# Substitutions in a minibinder against a Streptomycetaceae tail assembly chaperone

The target was a tail assembly chaperone from Streptomycetaceae.

Target sequence: MGYTNPYVLLQFPEVGDDVSVLMRNPQLMPPEALVPEDVPTDEKGEPLNSGDAMQASYKLIASLIVAWKVYEAFGSTDALDVDPDADPAEIFARLEGGTQERIGKVSAENVGRLPAVVLKRIMKEIEGVANPQ

Starting binder sequence: SEEEEAEIERKARRVAKRISRRLDRKTRRLARRVRRERGRREFISRAKKLKLRAIVIAWFWVHLGVDDEDLEEEVEEIIEATEAFIEAVAEEAA

Backbone model:
Amino acid sequence: MGYTNPYVLLQFPEVGDDVSVLMRNPQLMPPEALVPEDVPTDEKGEPLNSGDAMQASYKLIASLIVAWKVYEAFGSTDALDVDPDADPAEIFARLEGGTQERIGKVSAENVGRLPAVVLKRIMKEIEGVANPQ
Amino acid sequence: SEEEEAEIERKARRVAKRISRRLDRKTRRLARRVRRERGRREFISRAKKLKLRAIVIAWFWVHLGVDDEDLEEEVEEIIEATEAFIEAVAEEAA
């Protein structure tokens, strides 16, 4: 309780019961606060390189995230080894043993490791910023 | 693959041109309403930043591989939201 006006809590039950992102509410921010920094552009203002633009987006996303409980995107077959009926402690041991690593630090680099479904949901919050009326 | 990356980049450039054309036209139209030179320069600078935001968000969707129909819908939503931001900035400057 308490994540209402200044924050948005994003939950992802389709990915995992404990997967969540707490971010600043973009609807309460001025439009210019949601502008990626350090994107090289031509004289008309168009970005020169999509890779640089993507990195700038990760920086912006990281700047809005207060806290999260997230994991690296699945490798090829590791997701198939998790037994949902197992003891939670056993599940943690298997996850630490080399399937998925929990991501702790909020940073642009770590945002880039998120599953696409998480990134899309975060970007929808950012994209929807407009004057309400 | 290298071919897939080239197609993504081509799509990203096409989207950027669509966004730039729409937003540059809006910005020029609104700039006429900002009579003071300093305010007009500030408005144009802020509008360019908002255009950059719009293009970068649209490129994010391109790189995440959404299908073309969803992409067209997202791009139009991005343009409309950004036009509203630019209008608000113009009213502050006027």
């Amino acid at each position: 309780m308490g994540y209402t006006n200044p924050y948005v809590l994003l939950q992802f039950p389709e990915v995992g019961d404990d997967v969540s992102v707490l971010m600043r509410n973009p609807q309460l921010m001025p439009p210019e606060a949601l502008v990626p920094e350090d994107v090289p552009t031509d004289e008309k203002g168009e970005p020169l390189n999509s890779g640089d633009a993507m990195q700038a987006s990760y920086k912006l996303i990281a700047s809005l995230i207060v806290a999260w409980k997230v994991y690296e995107a699945f490798g090829s077959t590791d997701a198939l080894d998790v037994d949902p009926d197992a003891d939670p402690a056993e599940i943690f041991a298997r996850l630490e043993g080399g399937t998925q690593e929990r991501i702790g630090k909020v940073s642009a680099e770590n945002v880039g490791r998120l599953p696409a479904v998480v990134l899309k949901r975060i970007m929808k919050e950012i994209e929807g910023v407009a004057n309400p009326q | 693959s290298e071919e897939e990356e080239a197609e993504i980049e081509r799509k990203a450039r096409r989207v950027a041109k669509r966004i730039s054309r729409r937003l540059d036209r809006k910005t020029r139209r609104l700039a006429r309403r900002v009579r003071r030179e300093r305010g007009r320069r500030e408005f144009i600078s802020r509008a360019k930043k908002l255009k950059l935001r719009a293009i970068v968000i649209a490129w994010f969707w391109v790189h995440l591989g959404v299908d073309d129909e969803d992409l067209e819908e997202e791009v139009e939503e991005i343009i409309e939201a950004t036009e509203a931001f630019i209008e608000a900035v113009a009213e502050e400057a006027a």

All structures and binding outcomes described here were predicted by computation, and none was measured.

## Round 1: K to R at position 49, L to K at position 50, I to Y at position 57

These helix 2 substitutions brought a large predicted loss. In the parent sequence, L50 lay against target P31 and I57 against target M123 and E127, while K49 grazed target V35. The variant could not be placed reliably. Added charge and bulk may have disrupted two nonpolar contacts, though no substitution could be blamed individually.

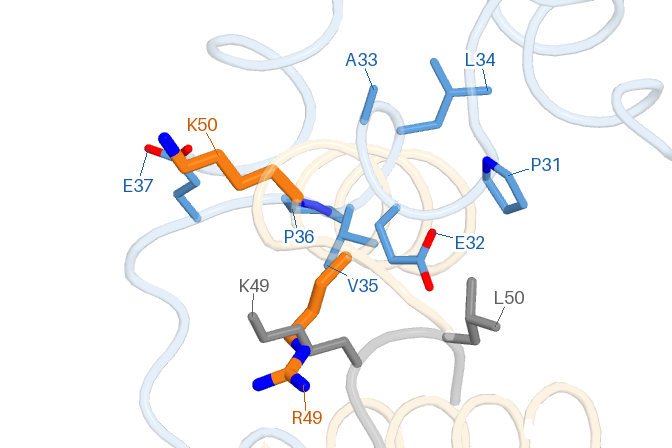
L to K at position 50 and K to R at position 49, overlaid on the parent pose near target P31 and V35, with old side chains gray, new ones orange and target residues blue. Each close-up shows one of several predicted models, with close polar atoms joined by dashes; the discussion ignores those that don't recur across predictions.

## Round 2: I to F at position 55, F to I at position 60, A to N at position 81

The combination was predicted to be neutral. On helix 2, F60 had reached target M54, I61, L119 and M123, whereas I60 met only S57 and M123. F55 extended its contact beyond target P47 to G45 and E46, possibly compensating. N81 remained peripheral.

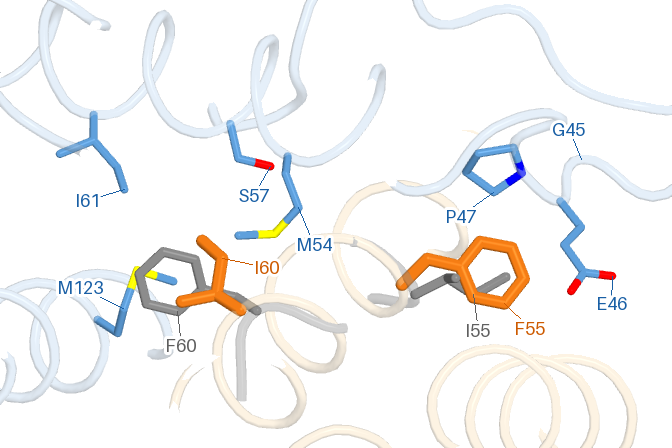
F to I at position 60 and I to F at position 55, near target P47, M54 and M123.

## Round 3: A to R at position 16, W to E at position 61, E to Y at position 74

This variant ranked worse. On helix 2, W61 had covered target K120, M123 and K124 and hydrogen-bonded to E127; glutamate instead put a like charge beside E127. Both helix 3 salt bridges to target K124 also disappeared. Pairing R16 with target E46 and Y74 with target E127 apparently did not compensate.

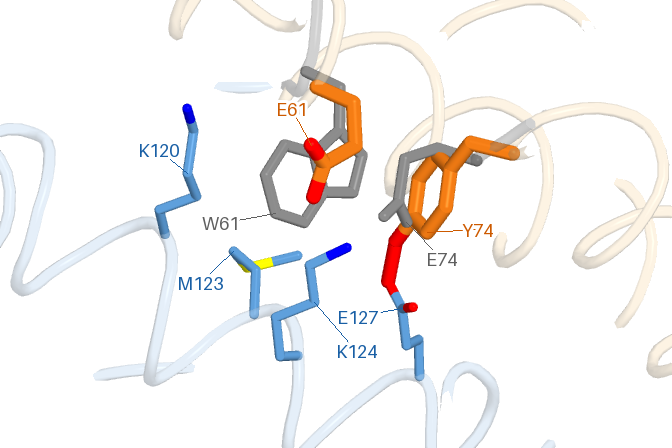
W to E at position 61 and E to Y at position 74, near target K124 and E127.

## Round 4: A to E at position 16, A to K at position 81, A to I at position 88

Predicted binding was essentially unchanged. E16, on helix 1, approached the like-charged target E46. On helix 3, K81 only brushed the target and I88 made no steady contact, which may explain their tolerance.

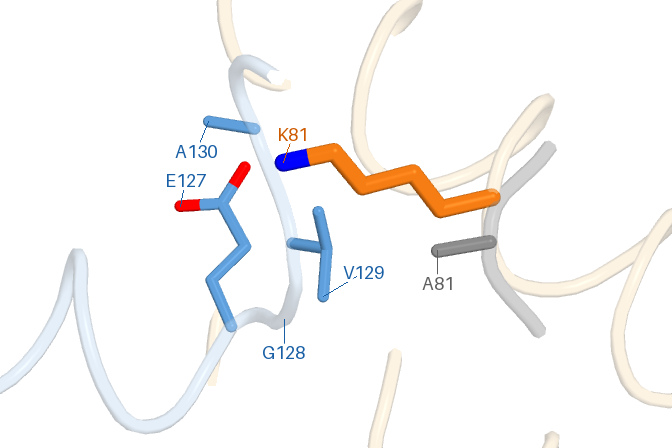
A to K at position 81, near target E127, G128 and A130.

## Round 5: W to E at position 61, H to L at position 63

This helix 2 pair was predicted to be deleterious. E61 bridged to target K124, but binder E77 lost its own bridge, and the tryptophan's broad packing again gave way to probable repulsion from target E127. L63 still touched target M54 but lacked histidine's hydrogen bond to S50.

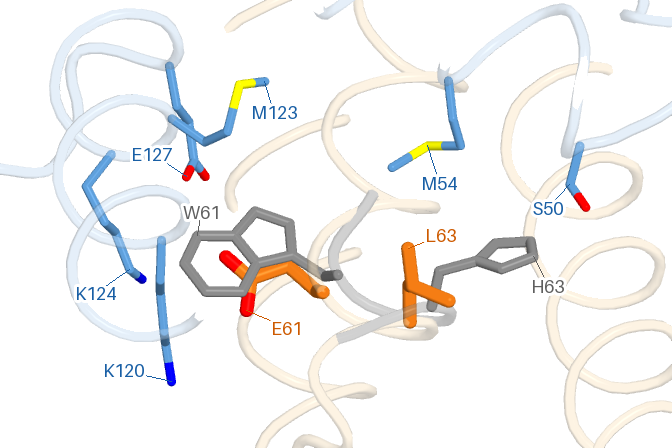
W to E at position 61 and H to L at position 63, near target S50, K124 and E127.

## Round 6: E to Q at position 9

The design ranked about level with the parent sequence. On helix 1, E9 had hydrogen-bonded to target S50, which glutamine scarcely reached, suggesting that the bond contributed little.

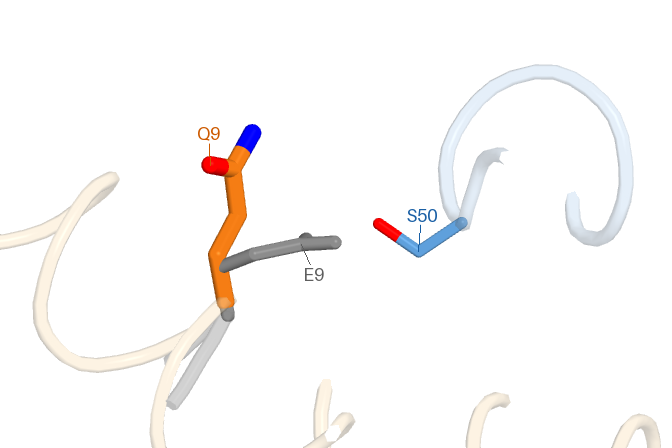
E to Q at position 9, near target S50.

## Round 7: R to E at position 13, H to N at position 63, L to K at position 64

The model showed neither gain nor loss. Position 13 gave up hydrogen bonds to the backbone of target P47 and L48, and position 63 its bond to target S50. K64 exchanged leucine's contact with target K120 for M54 and a hydrogen bond to Y58, perhaps restoring the balance.

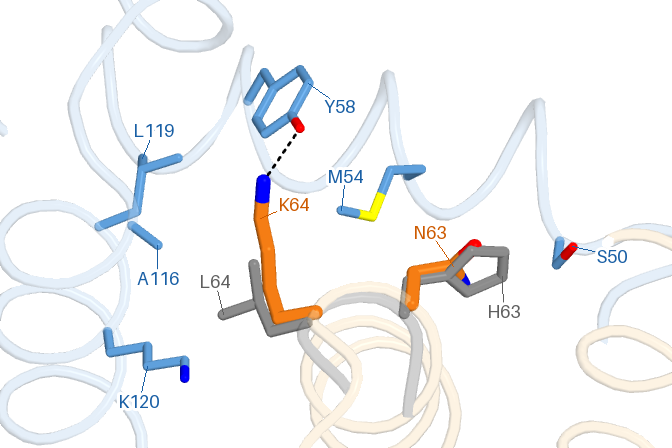
L to K at position 64 and H to N at position 63, near target S50, M54 and Y58.

## Round 8: D to E at position 70, A to I at position 81

With these helix 3 substitutions the design was more likely to bind, by the model, and became the parent sequence. D70 had lacked a steady partner, whereas glutamate, one methylene longer, formed a salt bridge with target K120. I81 skirted target E127 to V129, and binder L64 gained contact with target L119. The bridge was a plausible cause but was not tested alone.

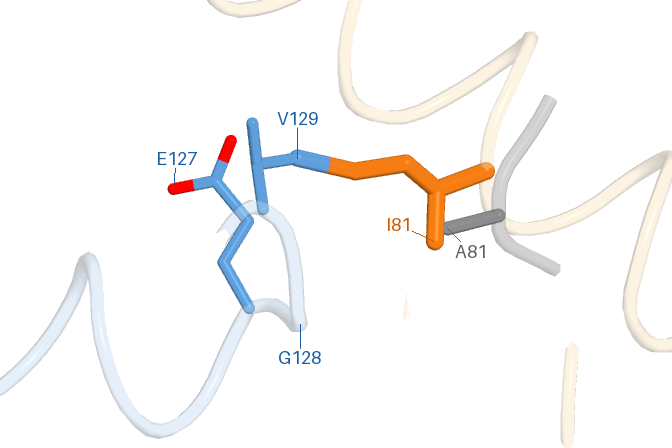
A to I at position 81, near target E127, G128 and V129.

## Round 9: R to K at position 46, L to I at position 64, I to K at position 78

A much weaker binder was expected from this set. On helix 2, the shorter K46 lost arginine's salt bridge to target E32, while I64 retained target L119 and K120. On helix 3, K78 gave up isoleucine's packing against target E127. Positions 46 and 78 thus seemed the likelier causes.

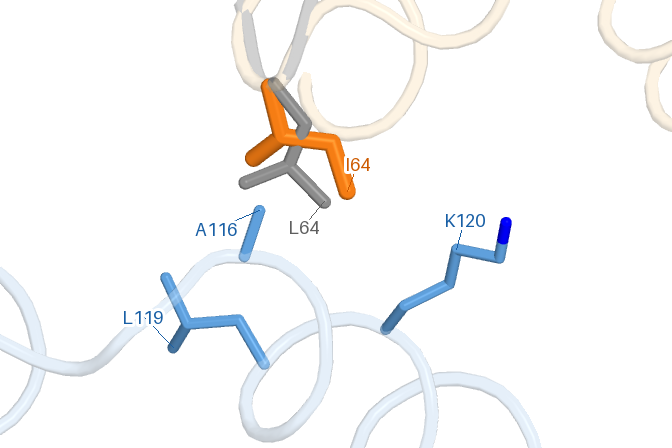
L to I at position 64, near target L119 and K120.

## Round 10: E to F at position 77

The ranking hardly moved, and E77 was retained. This helix 3 glutamate had bridged to target K124 while lying near the like-charged E127. Phenylalanine instead rested against target E127, V129 and A130, apparently an even trade.

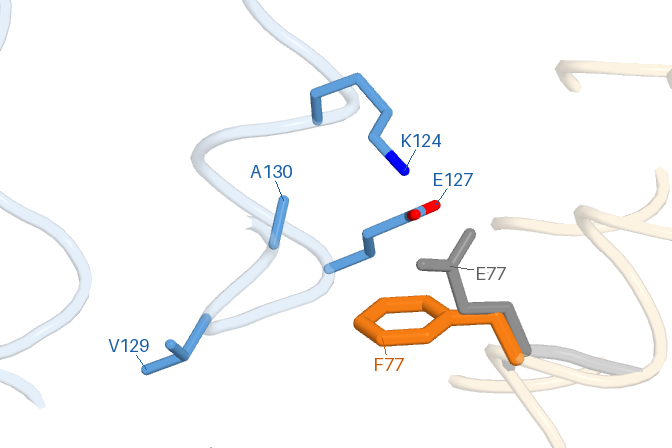
E to F at position 77, near target K124, E127 and V129.

## Round 11: V to W at position 66

This loop substitution produced a predicted loss. Tryptophan lay against target K120, which valine had only grazed, but binder F60 lost target S57 and Y58, and binder L64 lost target L119. The large ring may have unseated the end of helix 2.

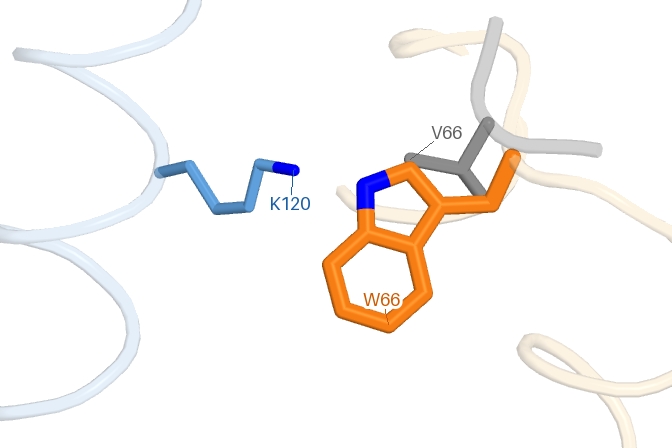
V to W at position 66, near target K120.

## Round 12: W to I at position 59

The variant ranked better and was carried forward. On helix 2, isoleucine kept tryptophan's contacts with target P47, S50 and A53 but not N49, and binder L52 lost target V39 and T41. These losses did not explain the improvement, although a compact side chain may have fitted more comfortably.

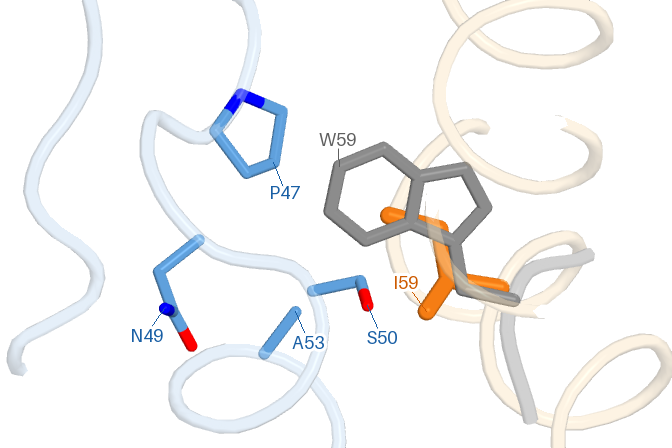
W to I at position 59, near target P47, S50 and A53.

## Round 13: K to R at position 17, V to A at position 56, H to R at position 63

Together these gave a predicted gain, and all entered the parent sequence. On helix 2, R63 preserved the hydrogen bond to target S50 and contact with M54 while adding G51. A56 kept target P36 but released A53, and R17, on helix 1, remained marginal. A long polar residue at 63 and a small one at 56 may both have helped, but their effects were not separated.

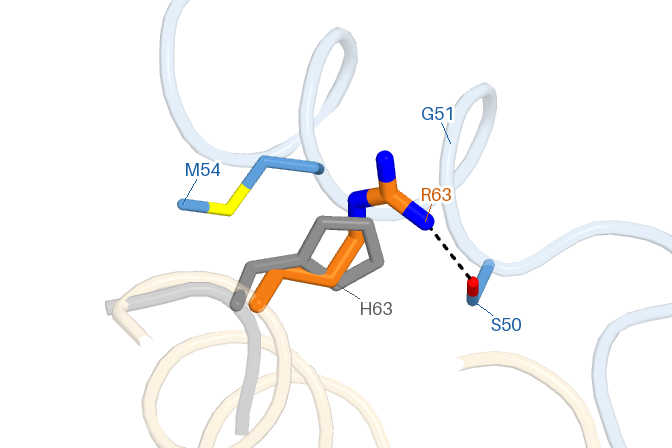
H to R at position 63, near target S50, G51 and M54.

## Round 14: A to L at position 56, F to Q at position 60

By the model, this variant was less likely to bind. L56 added contacts with target V39 and A53. Q60 hydrogen-bonded to the backbone of target M54 but lost target I61 and L119, suggesting that an amide suited this nonpolar patch poorly.

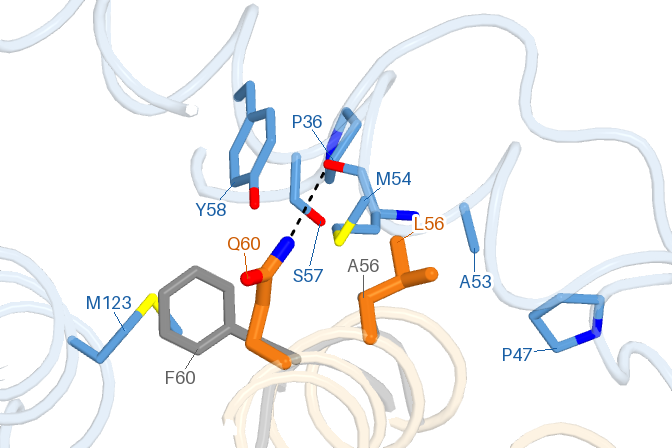
F to Q at position 60 and A to L at position 56, near target P36, M54 and M123.

## Round 15: A to Y at position 16, I to V at position 81

The pair ranked below the parent sequence. On helix 1, Y16 reached target P47 as well as E46, but its bulk may have disturbed that loop: binder S20 and K51 lost their hydrogen bonds to target E46 and K44, respectively. The shorter V81 also loosened contact with target V129.

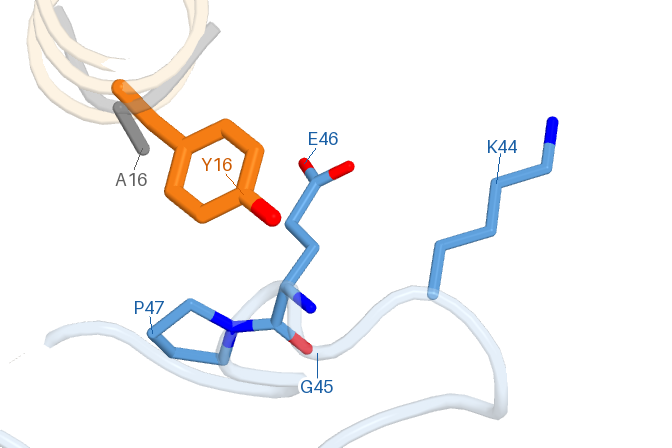
A to Y at position 16, near target K44, E46 and P47.

## Round 16: F to V at position 60

Valine was predicted to be deleterious. It touched target Y58 and M123 but no longer reached M54, I61 or L119. Made alone, this substitution suggested that the site needed size as well as hydrophobicity.

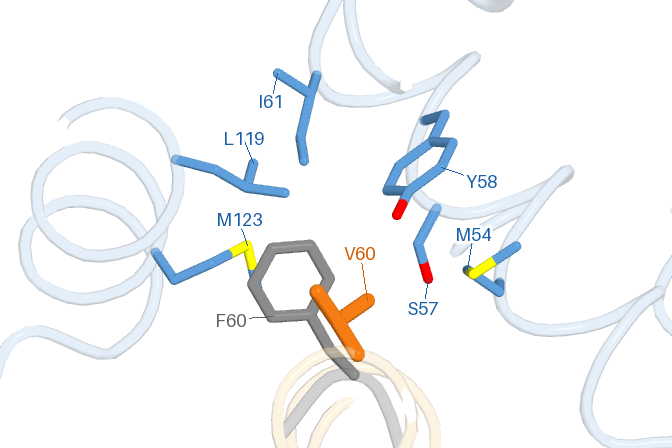
F to V at position 60, near target M54, I61, L119 and M123.

## Round 17: A to M at position 56, R to Y at position 63, I to L at position 78

This design was expected to be a weaker binder. M56 added target V39 and A53, Y63 hydrogen-bonded to the backbone of target G51, and L78 settled against target E127. However, binder E9 and A16 lost packing with target S50 and E46, so extra bulk on helix 2 may have held helix 1 away.

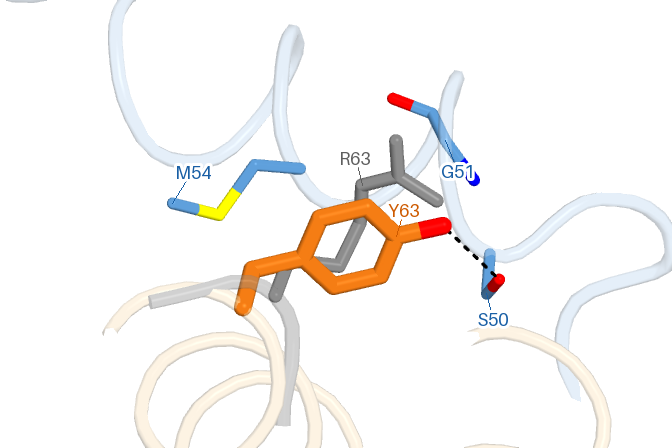
R to Y at position 63, near target S50, G51 and M54.

## Round 18: R to L at position 13, W to Q at position 61, V to Y at position 66

The predicted effect was neutral. Q61 surrendered tryptophan's extensive contacts but, unlike glutamate, brought no negative charge to target E127. New packing by L13 against target N49 and by Y66 against target K120 may have offset the loss.

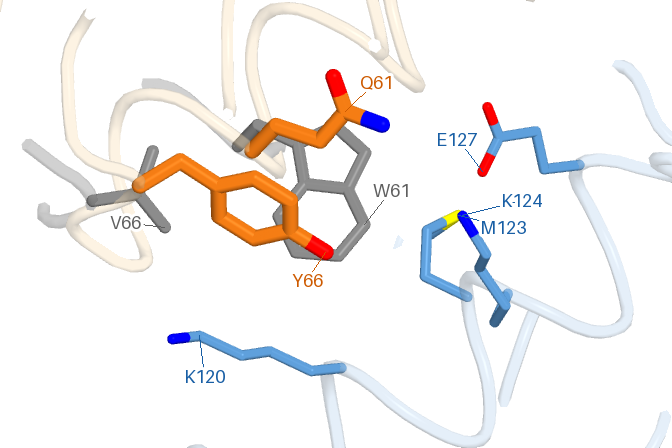
W to Q at position 61 and V to Y at position 66, near target K120 and E127.

## Round 19: S to Y at position 20, R to L at position 63, E to Q at position 70

The variant ranked far worse. In the parent sequence, S20 and R63 hydrogen-bonded to target E46 and S50, and E70 paired with target K120. No dependable complex emerged, so disruption of a polar contact on each helix remained only a likely explanation.

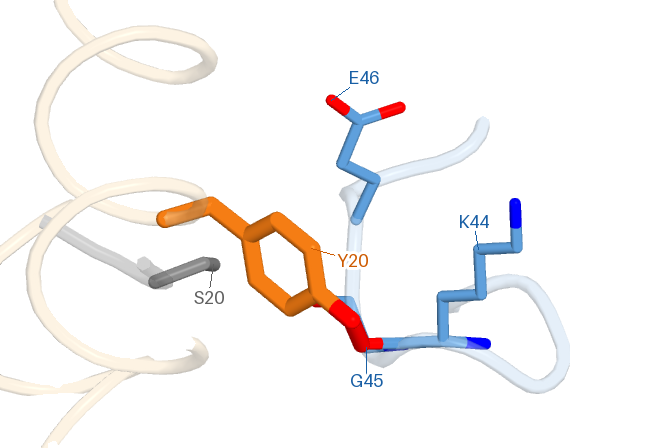
S to Y at position 20, near target K44, G45 and E46.

## What the predictions favored

The best design came from round 13 and ranked far better than the start, with a confidently predicted interface. It carried R17, A56, I59, R63, E70 and I81.

Final binder sequence: SEEEEAEIERKARRVARRISRRLDRKTRRLARRVRRERGRREFISRAKKLKLRAIAIAIFWVRLGVDDEELEEEVEEIIEITEAFIEAVAEEAA

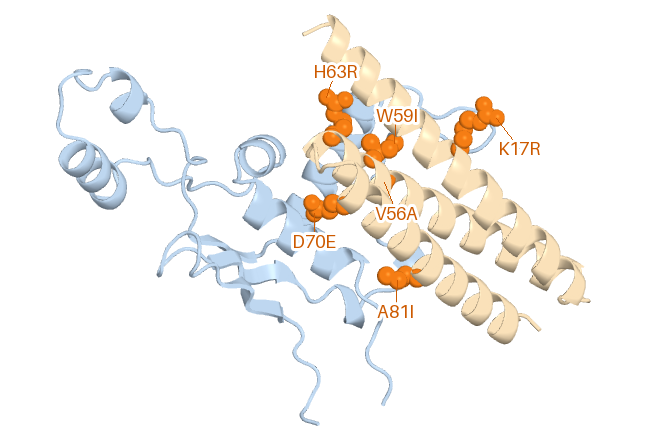
The final complex, with the target pale blue, the binder pale orange and substituted side chains as orange spheres.

Helix 2 carried most of the interface. The predictions favored a large hydrophobic residue at binder position 60, facing target M54, I61, L119 and M123, and isoleucine over tryptophan at 59. Binder L50, I57 and W61 supplied further packing. On evidence from combined substitutions, the model also favored a small residue at 56, arginine at 63 and isoleucine at 81, along with polar pairings of binder S20, R46 and E70 with target E46, E32 and K120, respectively.

The predictions argued most directly against valine at binder position 60 and tryptophan at 66. Glutamate at 61, glutamine at 60, leucine at 63, bulky residues at 16 or 56, and replacements at 20, 46, 50, 57 or 78 appeared only in combinations that ranked worse, making them less certain warnings. Overall, the predictions favored side chains that fitted without displacing neighbouring contacts over those that merely touched more of the target.